A binder for this site on alanine--tRNA ligase from Flavobacteriaceae has to grip a surface rich in glycine and lysine. Glycine offers little but exposed backbone, while lysine presents a flexible hydrocarbon stem with a positive charge at its tip.

The target sequence was: MLKDKAGTIKNELKQELNDINGIKFLAKKLDLDAGGLKDVAFELGSQFKNLFLLLATEQNGKALLSCYISKELVASKDLNAGQVVRELGKHIQGGGGGQPFFATAGGKNPSGISDALEAAKEFVK

The starting design, a 64-residue minibinder that met the site with two helices and a loop, was: SDYLERKYEEKVRDIFDFALNFFSKFAKDGNFTKEDMEFIFELVKLHAKMQLEELEELIEKELQ

Backbone model:
Amino acid sequence: MLKDKAGTIKNELKQELNDINGIKFLAKKLDLDAGGLKDVAFELGSQFKNLFLLLATEQNGKALLSCYISKELVASKDLNAGQVVRELGKHIQGGGGGQPFFATAGGKNPSGISDALEAAKEFVK
Amino acid sequence: SDYLERKYEEKVRDIFDFALNFFSKFAKDGNFTKEDMEFIFELVKLHAKMQLEELEELIEKELQ
Repeated sequence: MLKDKAGTIKNELKQELNDINGIKFLAKKLDLDAGGLKDVAFELGSQFKNLFLLLATEQNGKALLSCYISKELVASKDLNAGQVVRELGKHIQGGGGGQPFFATAGGKNPSGISDALEAAKEFVK
Repeated sequence: SDYLERKYEEKVRDIFDFALNFFSKFAKDGNFTKEDMEFIFELVKLHAKMQLEELEELIEKELQ
């Protein structure tokens, strides 16, 4: 039941990827928890190369951001998901960190999610 | 053993810094609640699980 929801979301996201400077980019708010965002991100990462995802959710009045960046982009474009979520976490009054290929931020201000999603595009230009 | 010890120390430090970063942000507004603590703890647990899984993979590679 819960996996069916994540599976449906995964299929929808595949259709929404945008090519920006050779990067398959998507920034989107989803109705999943932190584990769900991670699972969706890594599943898409297994199916697509040159992927940059910024996924967000609101759970119990808190905001979450998860960033996935394909390892080849980390190396070739000097991108770092940890840095991305620390910068974008400012929009949600939060902090974060993680690995260069996957990182998470959490904050108290879910109304800042839309600003964080919009700002994510600046990392792939 | 020095390589694996350094990787272990790096993972532990990373987890600690992750937790401190959240504490610093949530404590700033002066309205730090039990729900804030629970939220931070769950994120730290998820992050720590990822770090430990990476360490397990490194250990298996070194034991080949």

All structures and outcomes here came from computation, with designs compared by an interface score and nothing measured in the lab. Each candidate was made from the running best and judged against it.

The first candidate changed F to Y at position 18 and F to L at position 22, both in helix 1, and was far superior by the score. Y18 kept the contact with target G97, added G96, and hydrogen-bonded to the backbone of T104, which phenylalanine's ring could not do. The smaller L22 still lay against target G95 and G106 but gave up G96 and A105. The new hydrogen bond may have helped, although neither edit was tested alone. Both were carried forward.

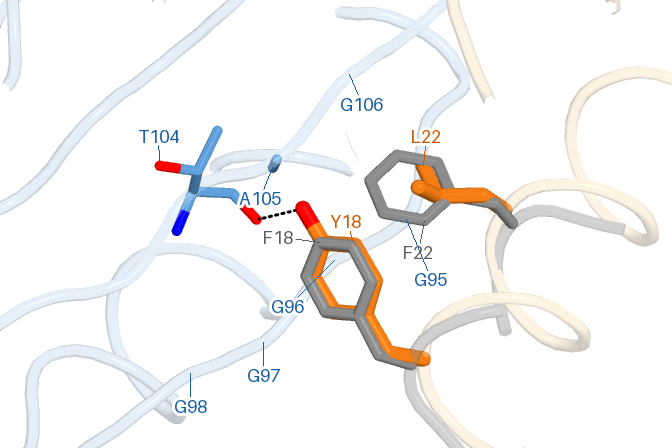
F to Y at position 18 and F to L at position 22 near target G95 to G98 and T104 to G106, with old side chains gray, new ones orange and target residues blue. These views use one predicted model apiece and draw its polar contacts as dashes; the description keeps to bonds found in a majority of the models.

In helix 2, L to F at position 46 and M to N at position 50 made predicted binding stronger. F46 covered target G35 as well as the A34 and K38 that leucine had reached. N50 gave up methionine's contacts with target F42, Q99 and F102 but hydrogen-bonded to K38, which also gained a salt bridge from binder E53. Together, the edits seemed to suit both the stem and the charge of that lysine. This candidate became the running best.

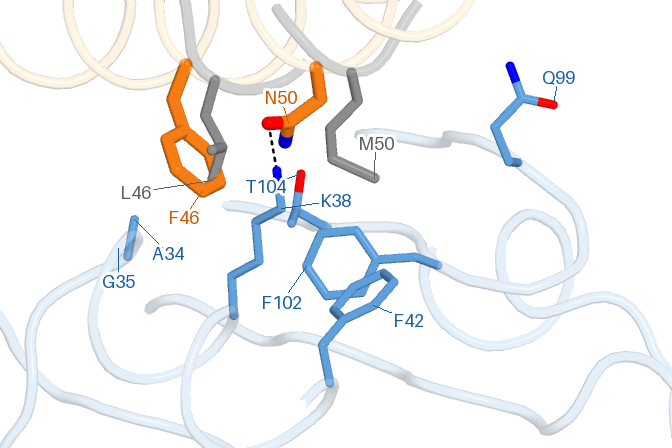
L to F at position 46 and M to N at position 50, with target A34, G35, K38, F42 and F102.

Next came K to R at position 25 and D to N at position 36, and predicted binding was far weaker. R25 added a hydrogen bond to the backbone of target G94. On helix 2, however, neutral N36 offered only a hydrogen bond to target K62, where aspartate had formed salt bridges with K62 and K108. Binder F26 and N31 also lost their backbone hydrogen bonds to K108. Removing the negative charge was the likelier cause, and the edits were dropped.

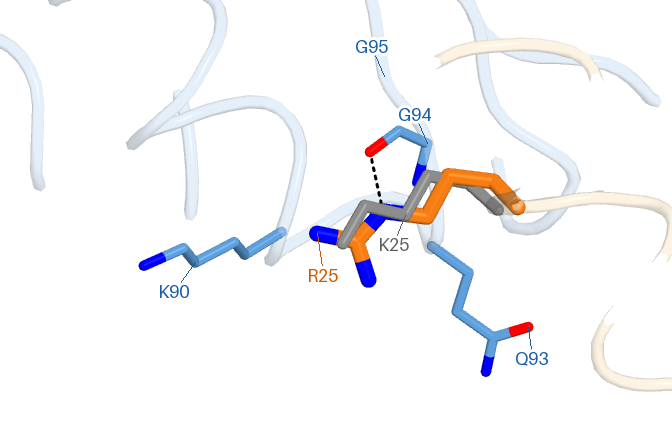
K to R at position 25, beside target K90, Q93, G94 and G95.

Changing F to I at position 26 and E to I at position 54 left the score about level. I26, in helix 1, held on to target K108 but lost the ring's contacts with K62, G106 and G107. I54, in helix 2, rested on target Q99 and F101 without glutamate's hydrogen bond. New contacts from binder K25 to target G95 and binder F39 to target G107 may have compensated. The running best stayed.

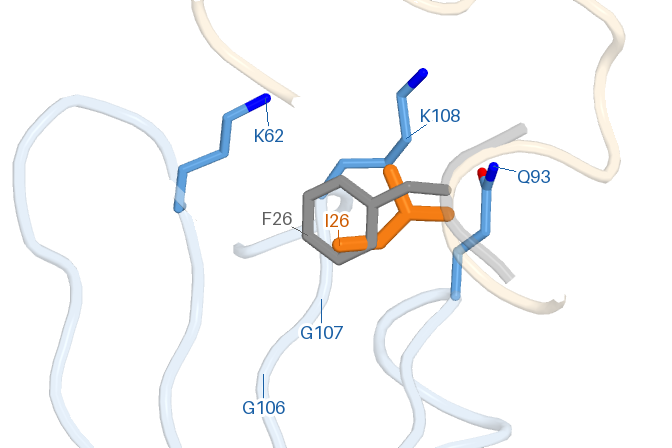
F to I at position 26, with target K62 and G106 to K108.

With L to V at position 43 and E to T at position 54, predicted binding was essentially unchanged. Valine still met target L64, and threonine preserved the hydrogen bond to target Q99 while losing the packing against Q99 and F101. These shorter helix 2 side chains were apparently adequate, but they were not adopted.

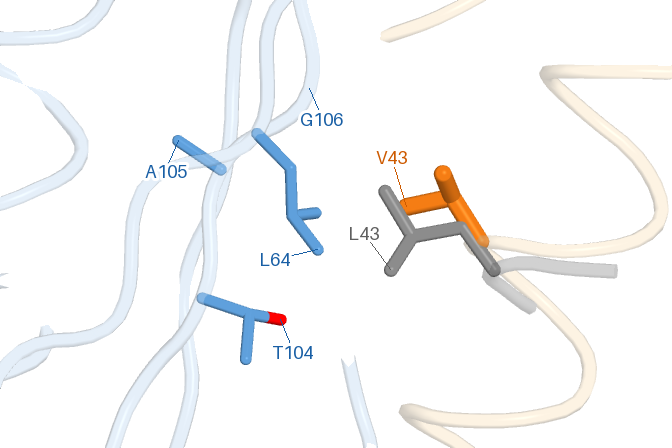
L to V at position 43, facing target L64 and T104 to G106.

The candidate with F to P at position 26 and F to Y at position 46 was far inferior by the score. No reliable bound arrangement was predicted, so there were no new contacts to compare. Proline removes the aromatic ring and tends to disrupt a helix, which made it a reasonable suspect, but the tyrosine could not be cleared.

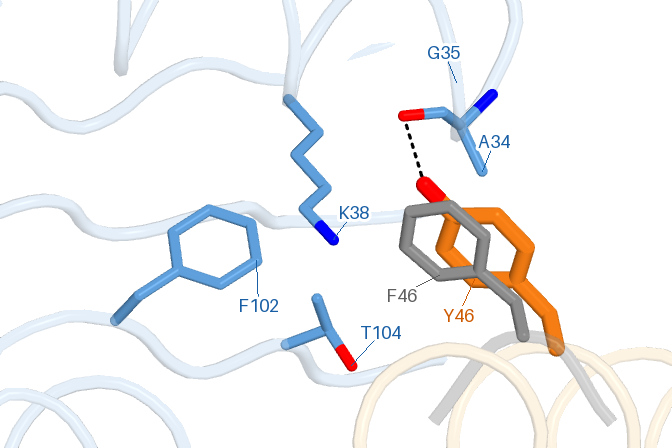
F to Y at position 46, with target A34, G35 and K38.

Pairing L to V at position 22 with L to V at position 43 made little difference to predicted binding. V22 retained target G95 but lost G106, and V43 only grazed target L64. Both positions seemed to tolerate a smaller hydrophobic residue, and the running best was retained.

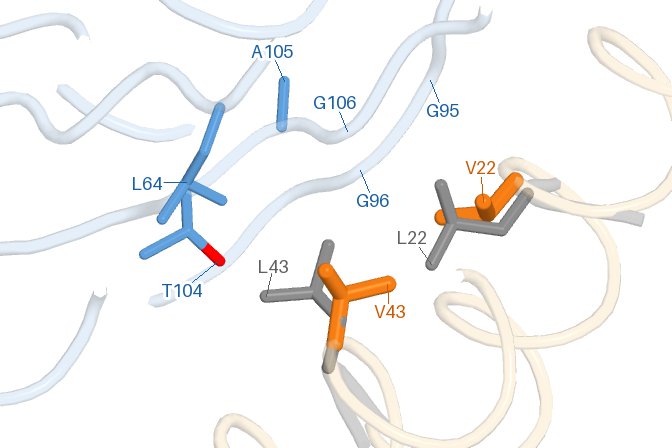
L to V at positions 22 and 43, near target L64, G95 and G106.

Predicted binding was weaker after K to R at position 25 and F to H at position 46. This time R25 spread from target G94 onto G95 and K90, bringing two positive charges close together. H46 touched target A34 alone, losing G35 and K38. Charge repulsion, the smaller and more polar ring, or both could have been responsible.

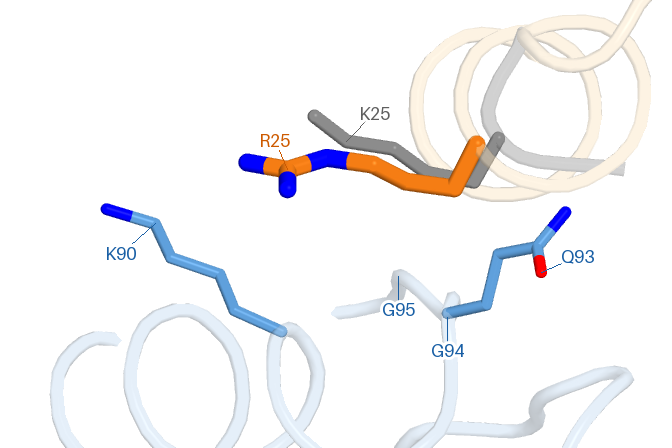
K to R at position 25, shown with target K90 and Q93 to G95.

F to W at position 26, together with E to R at position 53, proved inferior by the score. W26 kept all of phenylalanine's contacts and added a hydrogen bond to the backbone of target G106. In helix 2, R53 lost the salt bridge to target K38 and found no lasting partner. The charge reversal was a plausible cause, though the bulkier ring may also have cost something, since binder F39 lost contact with G106.

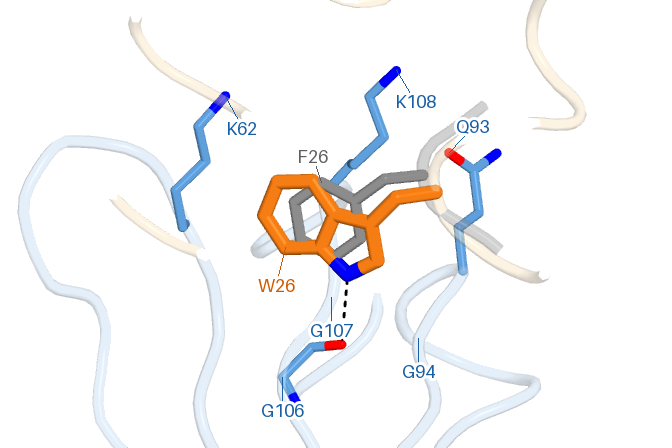
F to W at position 26, among target K62, G106, G107 and K108.

When the edits were D to S at position 36 and L to S at position 43, predicted binding was much weaker. The binder could not be placed on the target with confidence. Serine presumably replaced neither aspartate's attraction to target K62 and K108 nor leucine's hydrophobic contact with target L64.

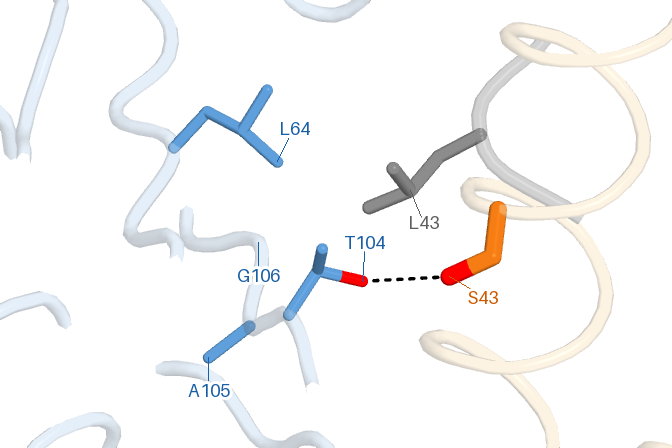
L to S at position 43, with target L64, T104, A105 and G106.

Another candidate combined F to E at position 26 with L to T at position 43 and was far inferior by the score. E26 leaned on target K108 without forming a salt bridge, and it lost the backbone hydrogen bond and the other ring contacts. T43 scarcely reached target L64. Both edits put polar groups where hydrophobic ones had packed, which probably cost more than a nearby lysine could repay.

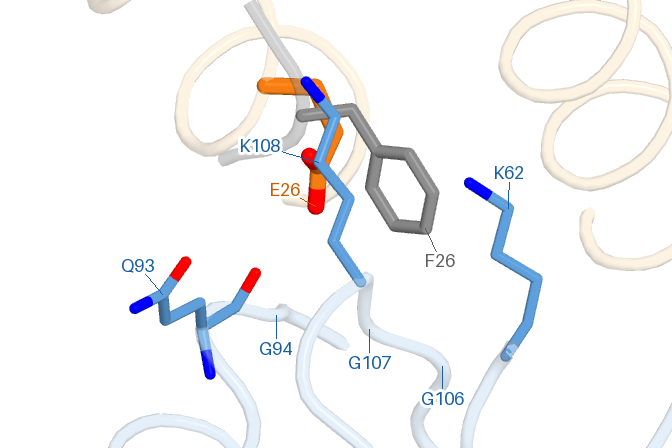
F to E at position 26, near target K62 and G106 to K108.

D to Y at position 36 and F to H at position 46 gave weaker predicted binding. Y36 lay against target K62 and K108 in place of the salt bridges, and binder F26 and N31 again lost their backbone hydrogen bonds to K108. H46 kept target A34 and K38 but missed G35. A new salt bridge from binder E35 to target K62 may have softened the loss.

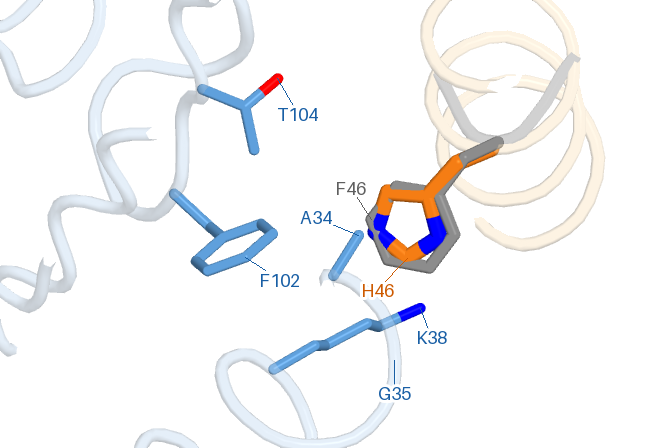
F to H at position 46, beside target A34, G35 and K38.

With D to I at position 29 and L to S at position 43, the design was far inferior by the score. In the binder's loop, I29 traded a salt bridge with target K108 for packing against Q93 and K108, and binder F26 lost its backbone hydrogen bond to that lysine. S43 barely brushed target L64. Either the lost charge or the lost hydrophobic contact could have accounted for this.

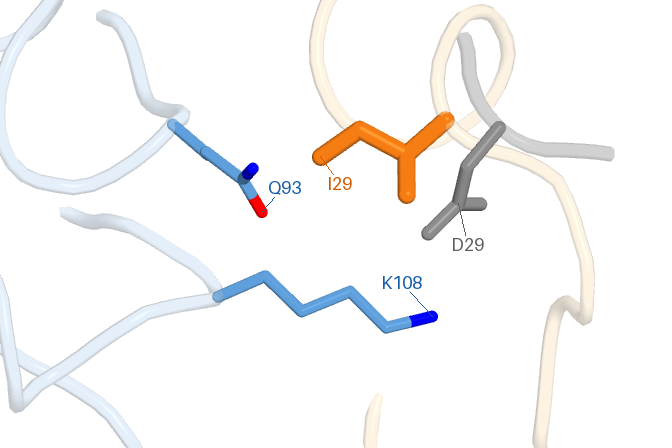
D to I at position 29, with target Q93 and K108.

Back in helix 1, Y to H at position 18 and L to Y at position 22 made predicted binding far weaker. H18 still covered target G96 and G97 but made no hydrogen bond to T104. Y22 kept target G95 and exchanged G106 for G96, while binder F26 came away from target K62. Phenylalanine had fitted at position 22 in the starting design, so ring size alone was a doubtful explanation. The added hydroxyl or the missing hydrogen bond may have mattered.

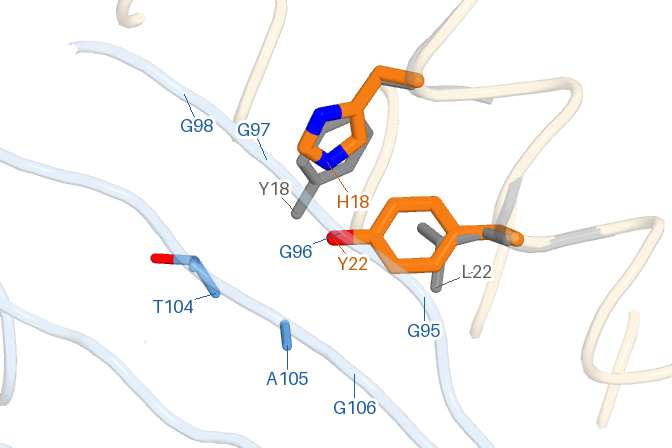
Y to H at position 18 and L to Y at position 22, along target G95 to G98 and T104 to G106.

F to L at position 46, a reversion, came with E to Q at position 54, and the pair was inferior by the score. L46 reached only target A34, and target K38 also lost its packing with binder N50 and its salt bridge with binder E53. Q54 still touched target Q99 but lost the hydrogen bond and the F101 contact. Since other replacements at position 54 had been tolerated, losing the ring looked more important.

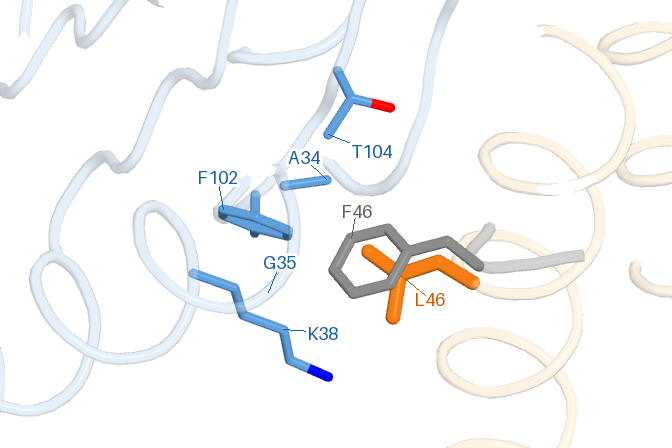
F to L at position 46, near target A34, G35 and K38.

After F to N at position 26 and F to M at position 46, predicted binding was much weaker. N26 made a hydrogen bond to the backbone of target G106 but none of the ring's contacts. M46 touched target A34 and T104, leaving G35 and K38, and binder E53 again lost its salt bridge. A new hydrogen bond apparently could not offset the loss of both aromatic faces.

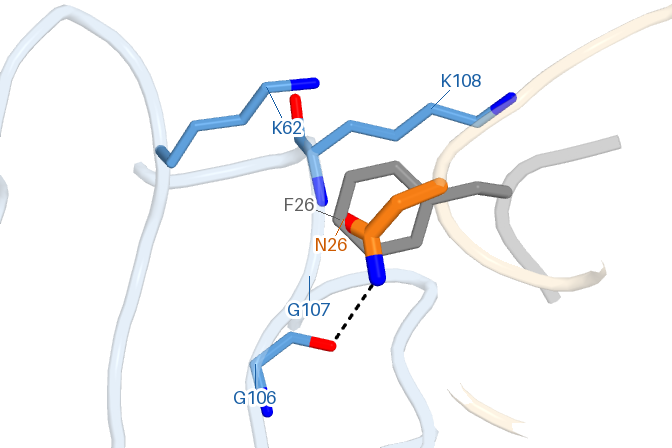
F to N at position 26, with target K62, G106, G107 and K108.

The best design overall was therefore the second candidate, carrying Y18, L22, F46 and N50. It was far superior to the start by the score, and its interface was predicted with confidence.

Its sequence was: SDYLERKYEEKVRDIFDYALNLFSKFAKDGNFTKEDMEFIFELVKFHAKNQLEELEELIEKELQ

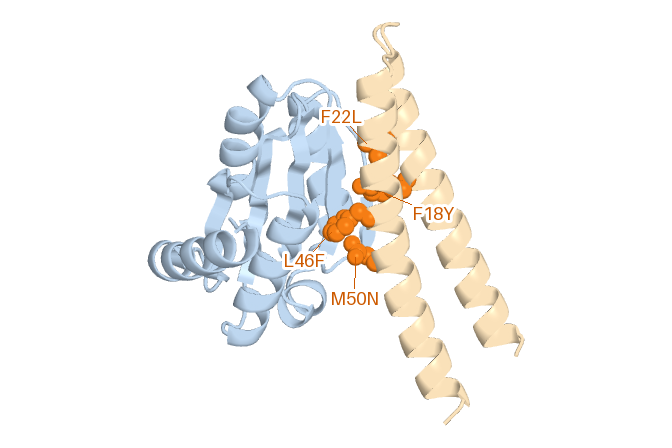
The whole final complex, with the target pale blue, the binder pale orange and side chains that differ from the start as orange spheres.

Because edits came in pairs, the preferences at single positions remained inferences. The predictions favored flat rings over the target's glycines: binder Y18 on G96 and G97 with a hydrogen bond to T104, binder F46 across A34, G35 and K38, and binder F26 by G106 and G107, where isoleucine was also tolerated. They favored acidic or hydrogen-bonding partners for the lysines, with binder D29 at target K108, binder D36 at K62 and K108, and binder N50 and E53 at K38. Leucine or valine served at positions 22 and 43, and position 54 was comparatively permissive. The predictions argued against removing the acids at positions 29, 36 and 53, replacing F46, putting proline at position 26, or placing polar residues such as E or N at 26 and S or T at 43.